# An antibody Fv against DnaJ homolog subfamily C member 12

The starting design was an antibody Fv with no reliably predicted position on its target, DnaJ homolog subfamily C member 12. Every structure and outcome here reflects a prediction of the interface, not a laboratory measurement.

Target sequence: MDAILNYRSEETEDYYTLLGCDELSSVEQILTEFKLRALECHPDKHPENSKAVETFQKLQKAKDILTNEESRARYDHWRRSQVSMPFQQWEALSDSVKMVGFSLG

Starting design: VH: QVQLVQSGAEVKKPGASVKVSCKASGYDLTIFDHEWVRQAPRQGLEWMGEISGSISYTRLNQKFKDRVTMTRDTSTSTVYMELSSLRSEDTAVYYCARDWPIYYMGYWGQGTLVTVSS VL: DIVMTQTPLSLSVTPGQPASISCRSSQSLPPSDGAADFYWYLHKPGQPPQLLIYELRSDLSGVPDRFSGSGSGTDFTLKISRVEAEDVGVYYCMQELPTSSTFGGGTKVEIK

Co-folded model of the target and the binder:
Amino acid sequence: MDAILNYRSEETEDYYTLLGCDELSSVEQILTEFKLRALECHPDKHPENSKAVETFQKLQKAKDILTNEESRARYDHWRRSQVSMPFQQWEALSDSVKMVGFSLG
Amino acid sequence: QVQLVQSGAEVKKPGASVKVSCKASGYDLTIFDHEWVRQAPRQGLEWMGEISGSISYTRLNQKFKDRVTMTRDTSTSTVYMELSSLRSEDTAVYYCARDWPIYYMGYWGQGTLVTVSS
Amino acid sequence: DIVMTQTPLSLSVTPGQPASISCRSSQSLPPSDGAADFYWYLHKPGQPPQLLIYELRSDLSGVPDRFSGSGSGTDFTLKISRVEAEDVGVYYCMQELPTSSTFGGGTKVEIK
Repeated sequence: MDAILNYRSEETEDYYTLLGCDELSSVEQILTEFKLRALECHPDKHPENSKAVETFQKLQKAKDILTNEESRARYDHWRRSQVSMPFQQWEALSDSVKMVGFSLG
Repeated sequence: QVQLVQSGAEVKKPGASVKVSCKASGYDLTIFDHEWVRQAPRQGLEWMGEISGSISYTRLNQKFKDRVTMTRDTSTSTVYMELSSLRSEDTAVYYCARDWPIYYMGYWGQGTLVTVSS
Repeated sequence: DIVMTQTPLSLSVTPGQPASISCRSSQSLPPSDGAADFYWYLHKPGQPPQLLIYELRSDLSGVPDRFSGSGSGTDFTLKISRVEAEDVGVYYCMQELPTSSTFGGGTKVEIK
């Protein structure tokens, strides 16, 4: 019980919060905030600093999800549903049939 | 030391496909986005598209979107650009580049000449 | 689509003299804290392109301080305070958008 509640409150930092944005933010605003925050954790300037690399990867993931129309819509849906499952796990369960059907030939 | 090393020159006939490789070294391929740019003889630079490092989503120049495919293989640290239905005007040098968050296309490969001729 | 128009198309400069290259965007970009998604590249013969200026800054490692960028809205300028022989090549402006990126047509810089 505690693991599920802690997981929801501790593990899934909101992508909008990571970037200092909200659901009304434009893709341009999201890209701008990503660039500003990414400057502070420069993986190339701090290659031995695993915290900087980890922070950059979190920012990159948030940017990638929120700047693609389809993935952002799925993220917003998950966010509004308030299920206690992580977004990545929820997305995998929801889209397994679609992913098979969308393989490019 | 960051390097991008591209596959060698190719000669193709109209209607064929070409797949250019770009091997990354000195960094984890999945951290950064990669771009493809081309330059036809006596022409300027032309952006073709981008593949994201984290989830392999692409942004493609509409001019090419029906003919270009961008992929990656993390086990070989290699990104790919494939252009199909080649025409003579696709004769160009094709470059890969890696983004840095604020230094868009900051590291470039050496270029790959693709010649399309009958 | 955004069109990036560079002027002049070519420029012949006496060594040690200043040079100025203009780039005009067909659309005004929304400002974000005064920054633009705007870049300058130099393409020297026999080399891949190299980044010179990102978002009007010239503090990139390996880029001489004689290069500077300025501008806002639709009008952007690259200045070289003293042109040297190593500065020969084609200069491109480039604008990054959420859906695509667009290069200008290029400005060839030569030494007289």

Residues are numbered sequentially along each chain, with antibody residues marked heavy or light. Each variant was compared with the parent sequence, the best design up to that point.

## The heavy-chain loops and CDR-L1

Heavy Asp28Ser and Phe32Met in CDR-H1, with heavy Ser52Arg in CDR-H2, were predicted to diminish binding. They made the loops more positive and removed an aromatic ring, but without a dependable pose, no contact explained the result.

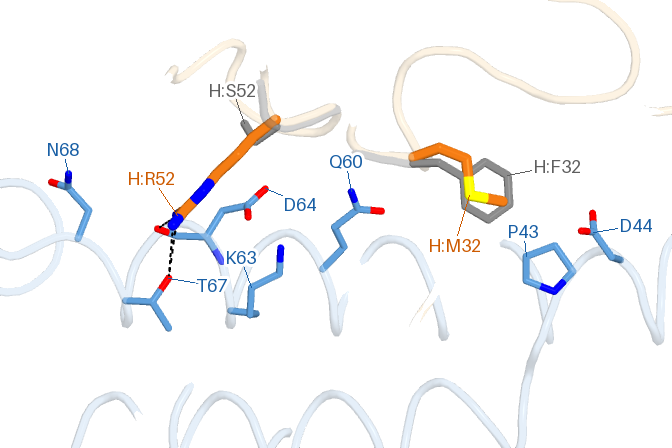
Heavy Phe32Met and Ser52Arg with target Pro43, Gln60 and Asp64, showing old side chains in gray, new ones in orange and target residues in blue. Only one of the repeated predictions is pictured each time, with dashes for its possible hydrogen bonds; the discussion ignores those that don't recur across predictions.

Heavy Ile31Trp, Ser52Arg and Trp100Ser, one in each heavy loop, underperformed in silico. Bulk moved from CDR-H3 to the other two loops, and the Fv's placement stayed uncertain.

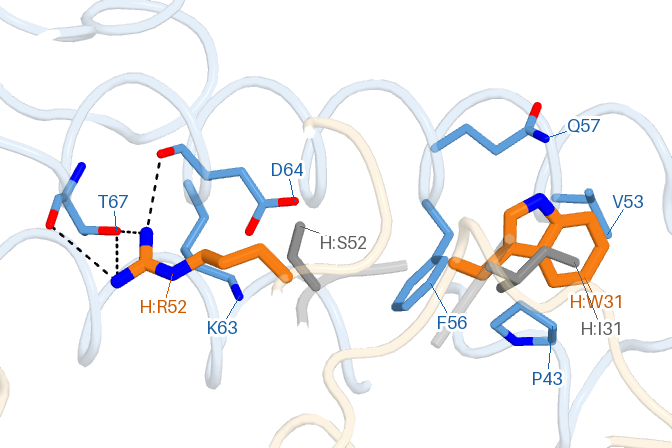
Heavy Ile31Trp and Ser52Arg with target Val53, Phe56 and Asp64.

Pairing heavy Phe32Val with heavy Ile102Leu in CDR-H3 weakened the modelled interaction. Both positions stayed hydrophobic while changing shape, and no clear pose emerged.

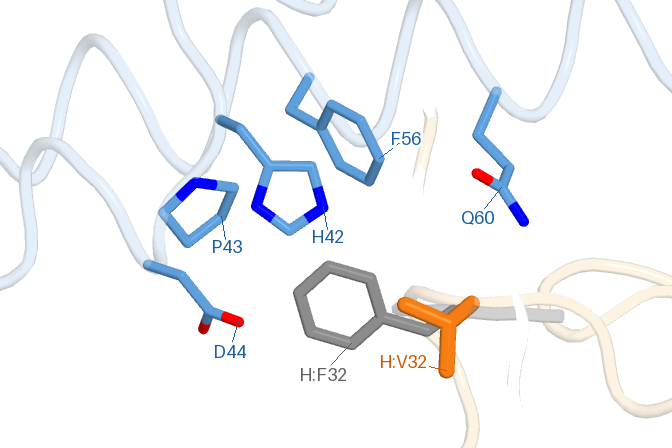
Heavy Phe32Val with target Pro43 and Phe56.

Heavy Phe32Asp and Ser54Lys came out behind in the prediction. They put charges into CDR-H1 and CDR-H2, respectively, but no partners could be reliably assigned.

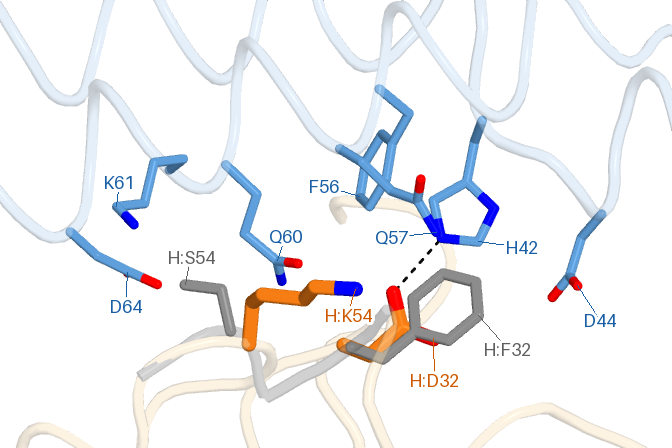
Heavy Phe32Asp and Ser54Lys with target Phe56, Lys61 and Asp64.

Heavy Ile31Gln with heavy Arg98Thr was expected to reduce affinity. Neutral polar groups replaced a CDR-H1 hydrophobe and a positive charge at the base of CDR-H3, leaving the interface unresolved.

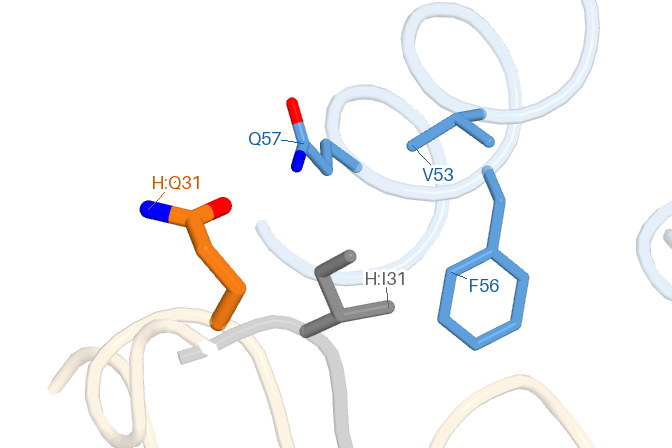
Heavy Ile31Gln with target Val53, Phe56 and Gln57.

A variant combining heavy Phe32Leu with light Ser32Gln in CDR-L1 underperformed in silico. Trading a ring for an aliphatic group and lengthening a polar side chain did not settle the pose.

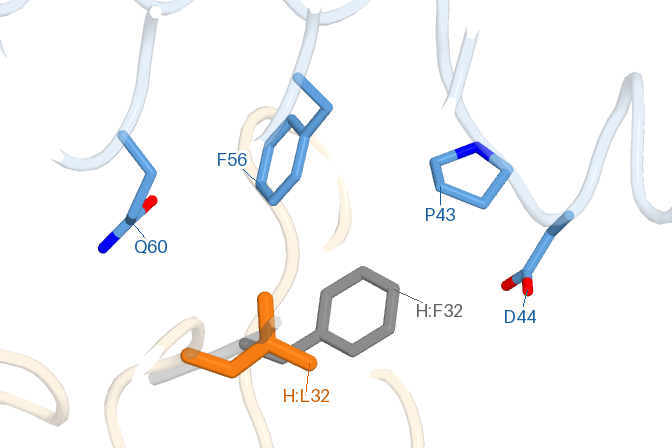
Heavy Phe32Leu with target Pro43 and Phe56.

Heavy Ser54Lys alone was predicted to diminish binding. A long, positive side chain apparently suited this CDR-H2 position less than serine, although no trustworthy contacts showed why.

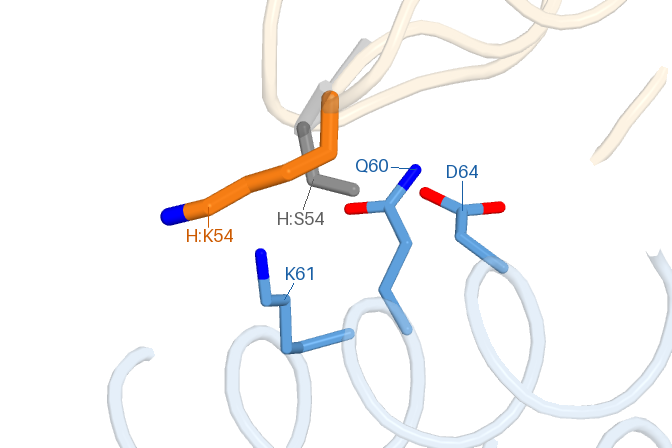
Heavy Ser54Lys with target Gln60, Lys61 and Asp64.

With heavy Phe32Leu and Arg98Asn, the modelled interaction got weaker. The pose was again uncertain, and the effects of losing the ring and the charge could not be separated. The starting design remained the parent sequence.

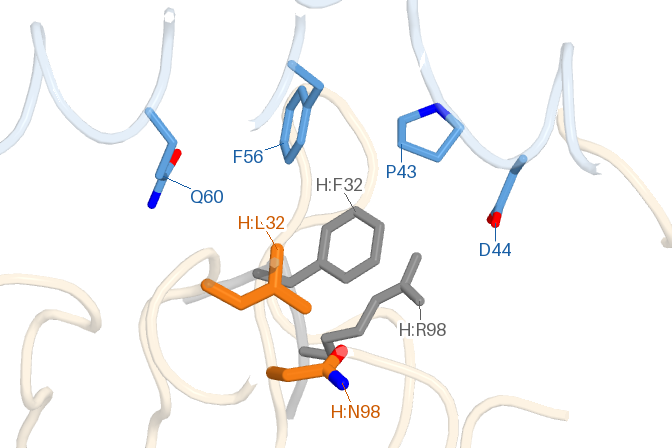
Heavy Phe32Leu and Arg98Asn with target Pro43, Asp44 and Phe56.

## The target's His42–Lys45 loop and neighbouring helices

Heavy Trp100Ser alone, in CDR-H3, came out ahead in the prediction and became the parent sequence. The Fv now took a defined pose, with the serine just grazing target Asp44. So slight a contact suggested that the benefit lay in removing a bulky indole beside the target loop. The same substitution had not been enough when accompanied by heavy Ile31Trp and Ser52Arg.

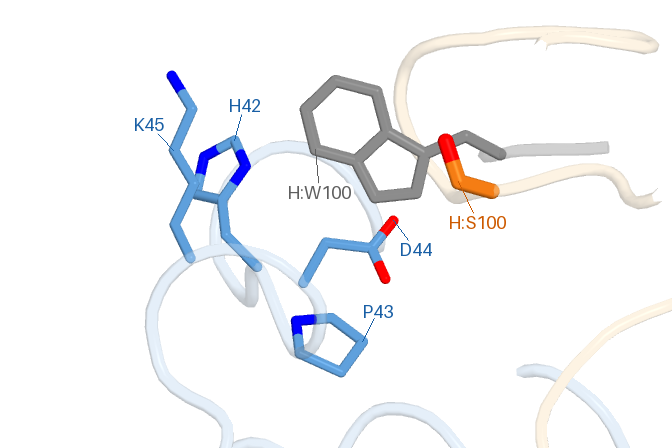
Heavy Trp100Ser with target His42, Pro43, Asp44 and Lys45.

Heavy Asp33Asn in CDR-H1, light Asp33Lys in CDR-L1 and light Asp59Arg in CDR-L2 were together expected to reduce affinity. In the parent sequence, heavy Asp33 had hydrogen-bonded to target Gln60 and formed a salt bridge with target Lys63, despite the like charge of target Asp64 nearby. Light Asp33 had brushed target Leu36, and light Asp59 had no lasting contact. The variant lost its defined pose, so the cause could not be located.

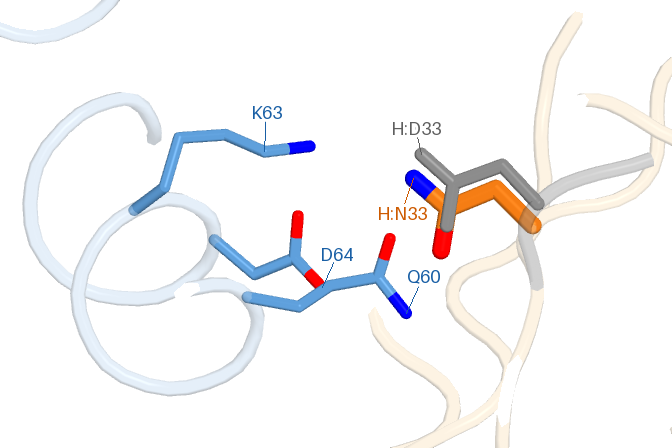
Heavy Asp33Asn with target Gln60, Lys63 and Asp64.

Heavy Ile55Val in CDR-H2 and Pro101Gly in CDR-H3 were predicted to boost binding, and both were kept. The isoleucine had rested against target Lys61, Asp64 and Ile65, whereas valine retained only Asp64. The proline had packed against target Ala38, Pro43 and Phe56, while glycine merely skimmed target Phe34 and Lys35.

Elsewhere, heavy Ser100 and Tyr103 settled against target His42, the serine adding a hydrogen bond, while heavy Asp33 lost its bond to target Gln60. A more flexible CDR-H3 may have fitted the target loop better, though neither substitution was tested alone.

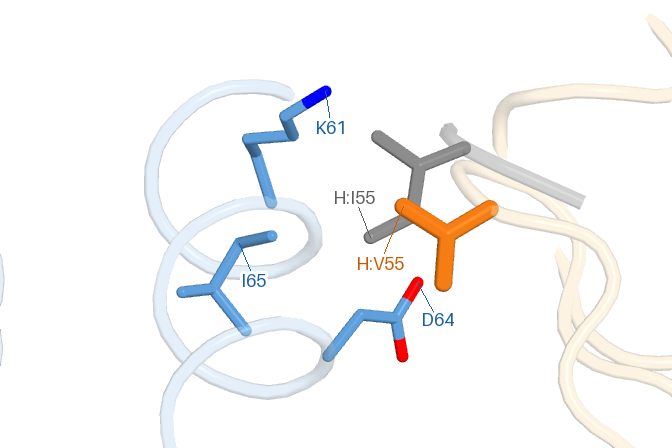
Heavy Ile55Val with target Lys61, Asp64 and Ile65.

Heavy Ile31Val, Tyr57Arg and Ile102Pro left predicted binding about level and were not adopted. Valine kept the packing against target Phe56 and Gln57 but lost a backbone hydrogen bond to target Gln60. In CDR-H2, the tyrosine had lain against target Asn68 and Ser71 and bonded to target Arg74. Arginine kept the Asn68 contact and hydrogen-bonded to target Ser71 and the Asp64 backbone.

Proline touched target Lys35 and Leu39, where isoleucine had covered target Ala38, Leu39 and His42. Heavy Ser100 switched its hydrogen bond from target His42 to Asp44, heavy Asp33 regained target Gln60, and heavy Tyr103 reached target Leu39. Gains and losses seemed to cancel.

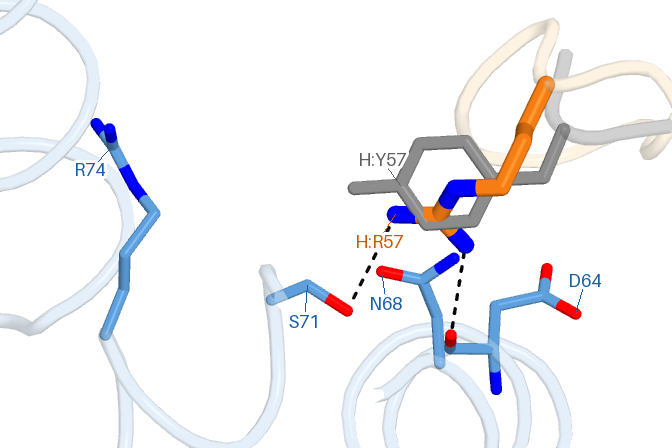
Heavy Tyr57Arg with target Asp64, Asn68, Ser71 and Arg74.

Heavy Ser52Arg with heavy Tyr103Thr underperformed in silico. Where serine had hardly reached target Asp64, arginine packed against it, formed a salt bridge and bonded to its backbone. In CDR-H3, however, threonine lost the tyrosine's packing against target His42 and its hydrogen bond to target Lys45. Light Glu55 gained contact with target Lys35, and light Pro98 left target Leu31. Losing the ring may have outweighed the salt bridge, but the arginine was also suspect, since every variant carrying it fell behind.

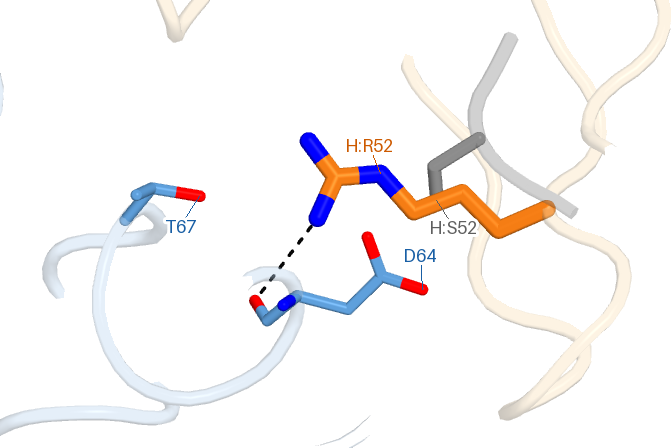
Heavy Ser52Arg with target Asp64 and Thr67.

The combination of heavy Phe32Thr, Ser100Asn and Tyr107Asn weakened the modelled interaction. Threonine gave up the phenylalanine's packing against target Pro43 and Phe56. Heavy Asn100 stayed against target His42, bonding to it through backbone, and added a hydrogen bond to target Asp44, while heavy Asn107 in CDR-H3 lost a faint contact with that aspartate. Heavy Ile102 reached target Lys45, and heavy Tyr103 left target His42. The new contacts probably did not repay the lost aromatic packing.

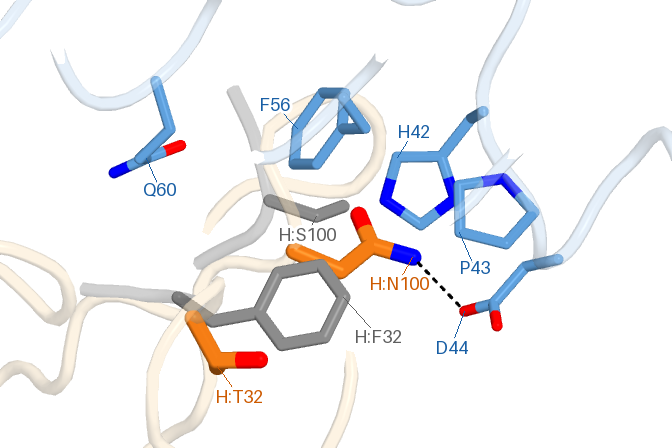
Heavy Ser100Asn and Phe32Thr with target His42, Pro43, Asp44 and Phe56.

## Around target Gln60 and Asp64

Heavy Asp33Tyr and Tyr103Leu came out far behind in the prediction. They removed the aspartate paired with target Lys63 and the tyrosine engaging target His42 and Lys45, and the Fv could no longer be placed reliably. A large ring at heavy position 33 may have crowded the helix, but neither substitution was isolated.

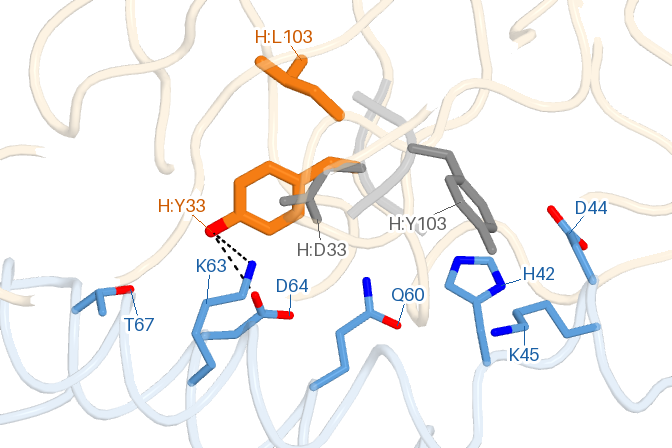
Heavy Asp33Tyr and Tyr103Leu with target His42, Lys45, Lys63 and Asp64.

Heavy Asp33Asn, heavy Asp99Gln and light Asp33Lys were expected to enhance affinity, and all were carried forward. Heavy Asn33 gave up the salt bridge to target Lys63, but packed against target Gln60 and hydrogen-bonded to target Asp64, formerly a like-charged neighbour. Neither of the other aspartates had held a steady contact. Now heavy Gln99 in CDR-H3 bonded to target Gln60, and light Lys33 lay along target Thr32 and Leu36, forming a salt bridge with target Glu33.

Heavy Ser52 took over contact with target Asp64 from heavy Ser54 and Val55, though heavy Glu50 came close to that same acid and heavy Tyr57 left target Asn68. Better charge matching plausibly helped overall. Both position 33 substitutions had earlier fallen behind alongside light Asp59Arg in another parent sequence, so context seemed to matter.

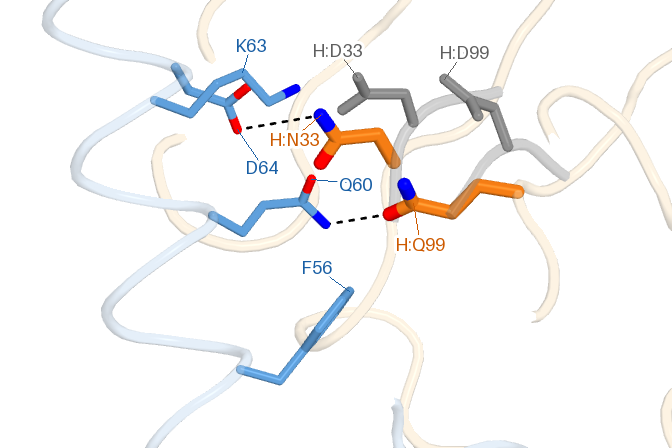
Heavy Asp33Asn and Asp99Gln with target Gln60, Lys63 and Asp64.

Heavy Ile31Val with heavy Tyr57Asn outperformed the parent sequence in silico, and both were kept. Valine preserved the packing against target Val53, Phe56 and Gln57. The tyrosine had leaned on target Ile65 and Ser71 and bonded to target Arg74 and Glu91. Asparagine instead packed against target Asn68 and hydrogen-bonded to target Ser71 and the Asp64 backbone, while light Pro98 lost contact with target Val27. A compact, neutral amide may suit this polar patch, although arginine had made similar contacts in a variant with no net gain, so contacts alone did not explain the result.

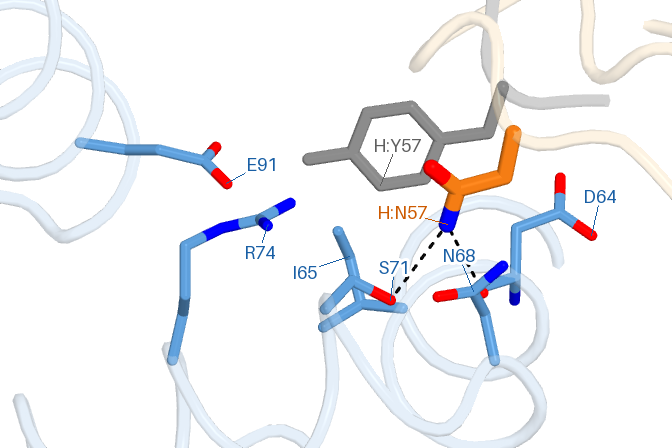
Heavy Tyr57Asn with target Asp64, Asn68, Ser71 and Arg74.

## The whole interface

That variant was the best overall, coming out far ahead of the starting design in the prediction, with a moderately confident interface. It carried heavy Ile31Val, Asp33Asn, Ile55Val, Tyr57Asn, Asp99Gln, Trp100Ser and Pro101Gly, plus light Asp33Lys.

Final design: VH: QVQLVQSGAEVKKPGASVKVSCKASGYDLTVFNHEWVRQAPRQGLEWMGEISGSVSNTRLNQKFKDRVTMTRDTSTSTVYMELSSLRSEDTAVYYCARQSGIYYMGYWGQGTLVTVSS VL: DIVMTQTPLSLSVTPGQPASISCRSSQSLPPSKGAADFYWYLHKPGQPPQLLIYELRSDLSGVPDRFSGSGSGTDFTLKISRVEAEDVGVYYCMQELPTSSTFGGGTKVEIK

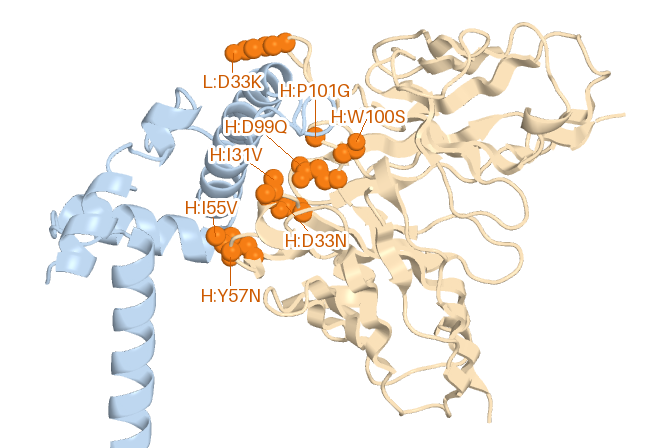
The final complex, with the target pale blue, the binder pale orange and side chains that differ from the start as orange spheres.

The predictions favored hydrophobic side chains at heavy positions 31 and 32, against target Val53, Phe56 and Pro43, and at heavy 102, against target Ala38 and Leu39. Along target Gln60, Asp64 and Ser71, they favored neutral hydrogen-bonding groups: heavy Asn33, Ser52, Asn57 and Gln99. Small residues at heavy 100 and 101 accompanied a better modelled fit to the target loop, though only the serine's benefit was isolated. Complementary charges completed the interface, pairing heavy Arg98 with target Asp44, light Lys33 with target Glu33, and light Glu96 with target Lys35.

The predictions disfavored tryptophan at heavy 100 and lysine at heavy 54. On the weaker evidence of combined substitutions, they also argued against arginine at heavy 52, tyrosine at heavy 33, and replacing heavy Phe32, Arg98 or Tyr103.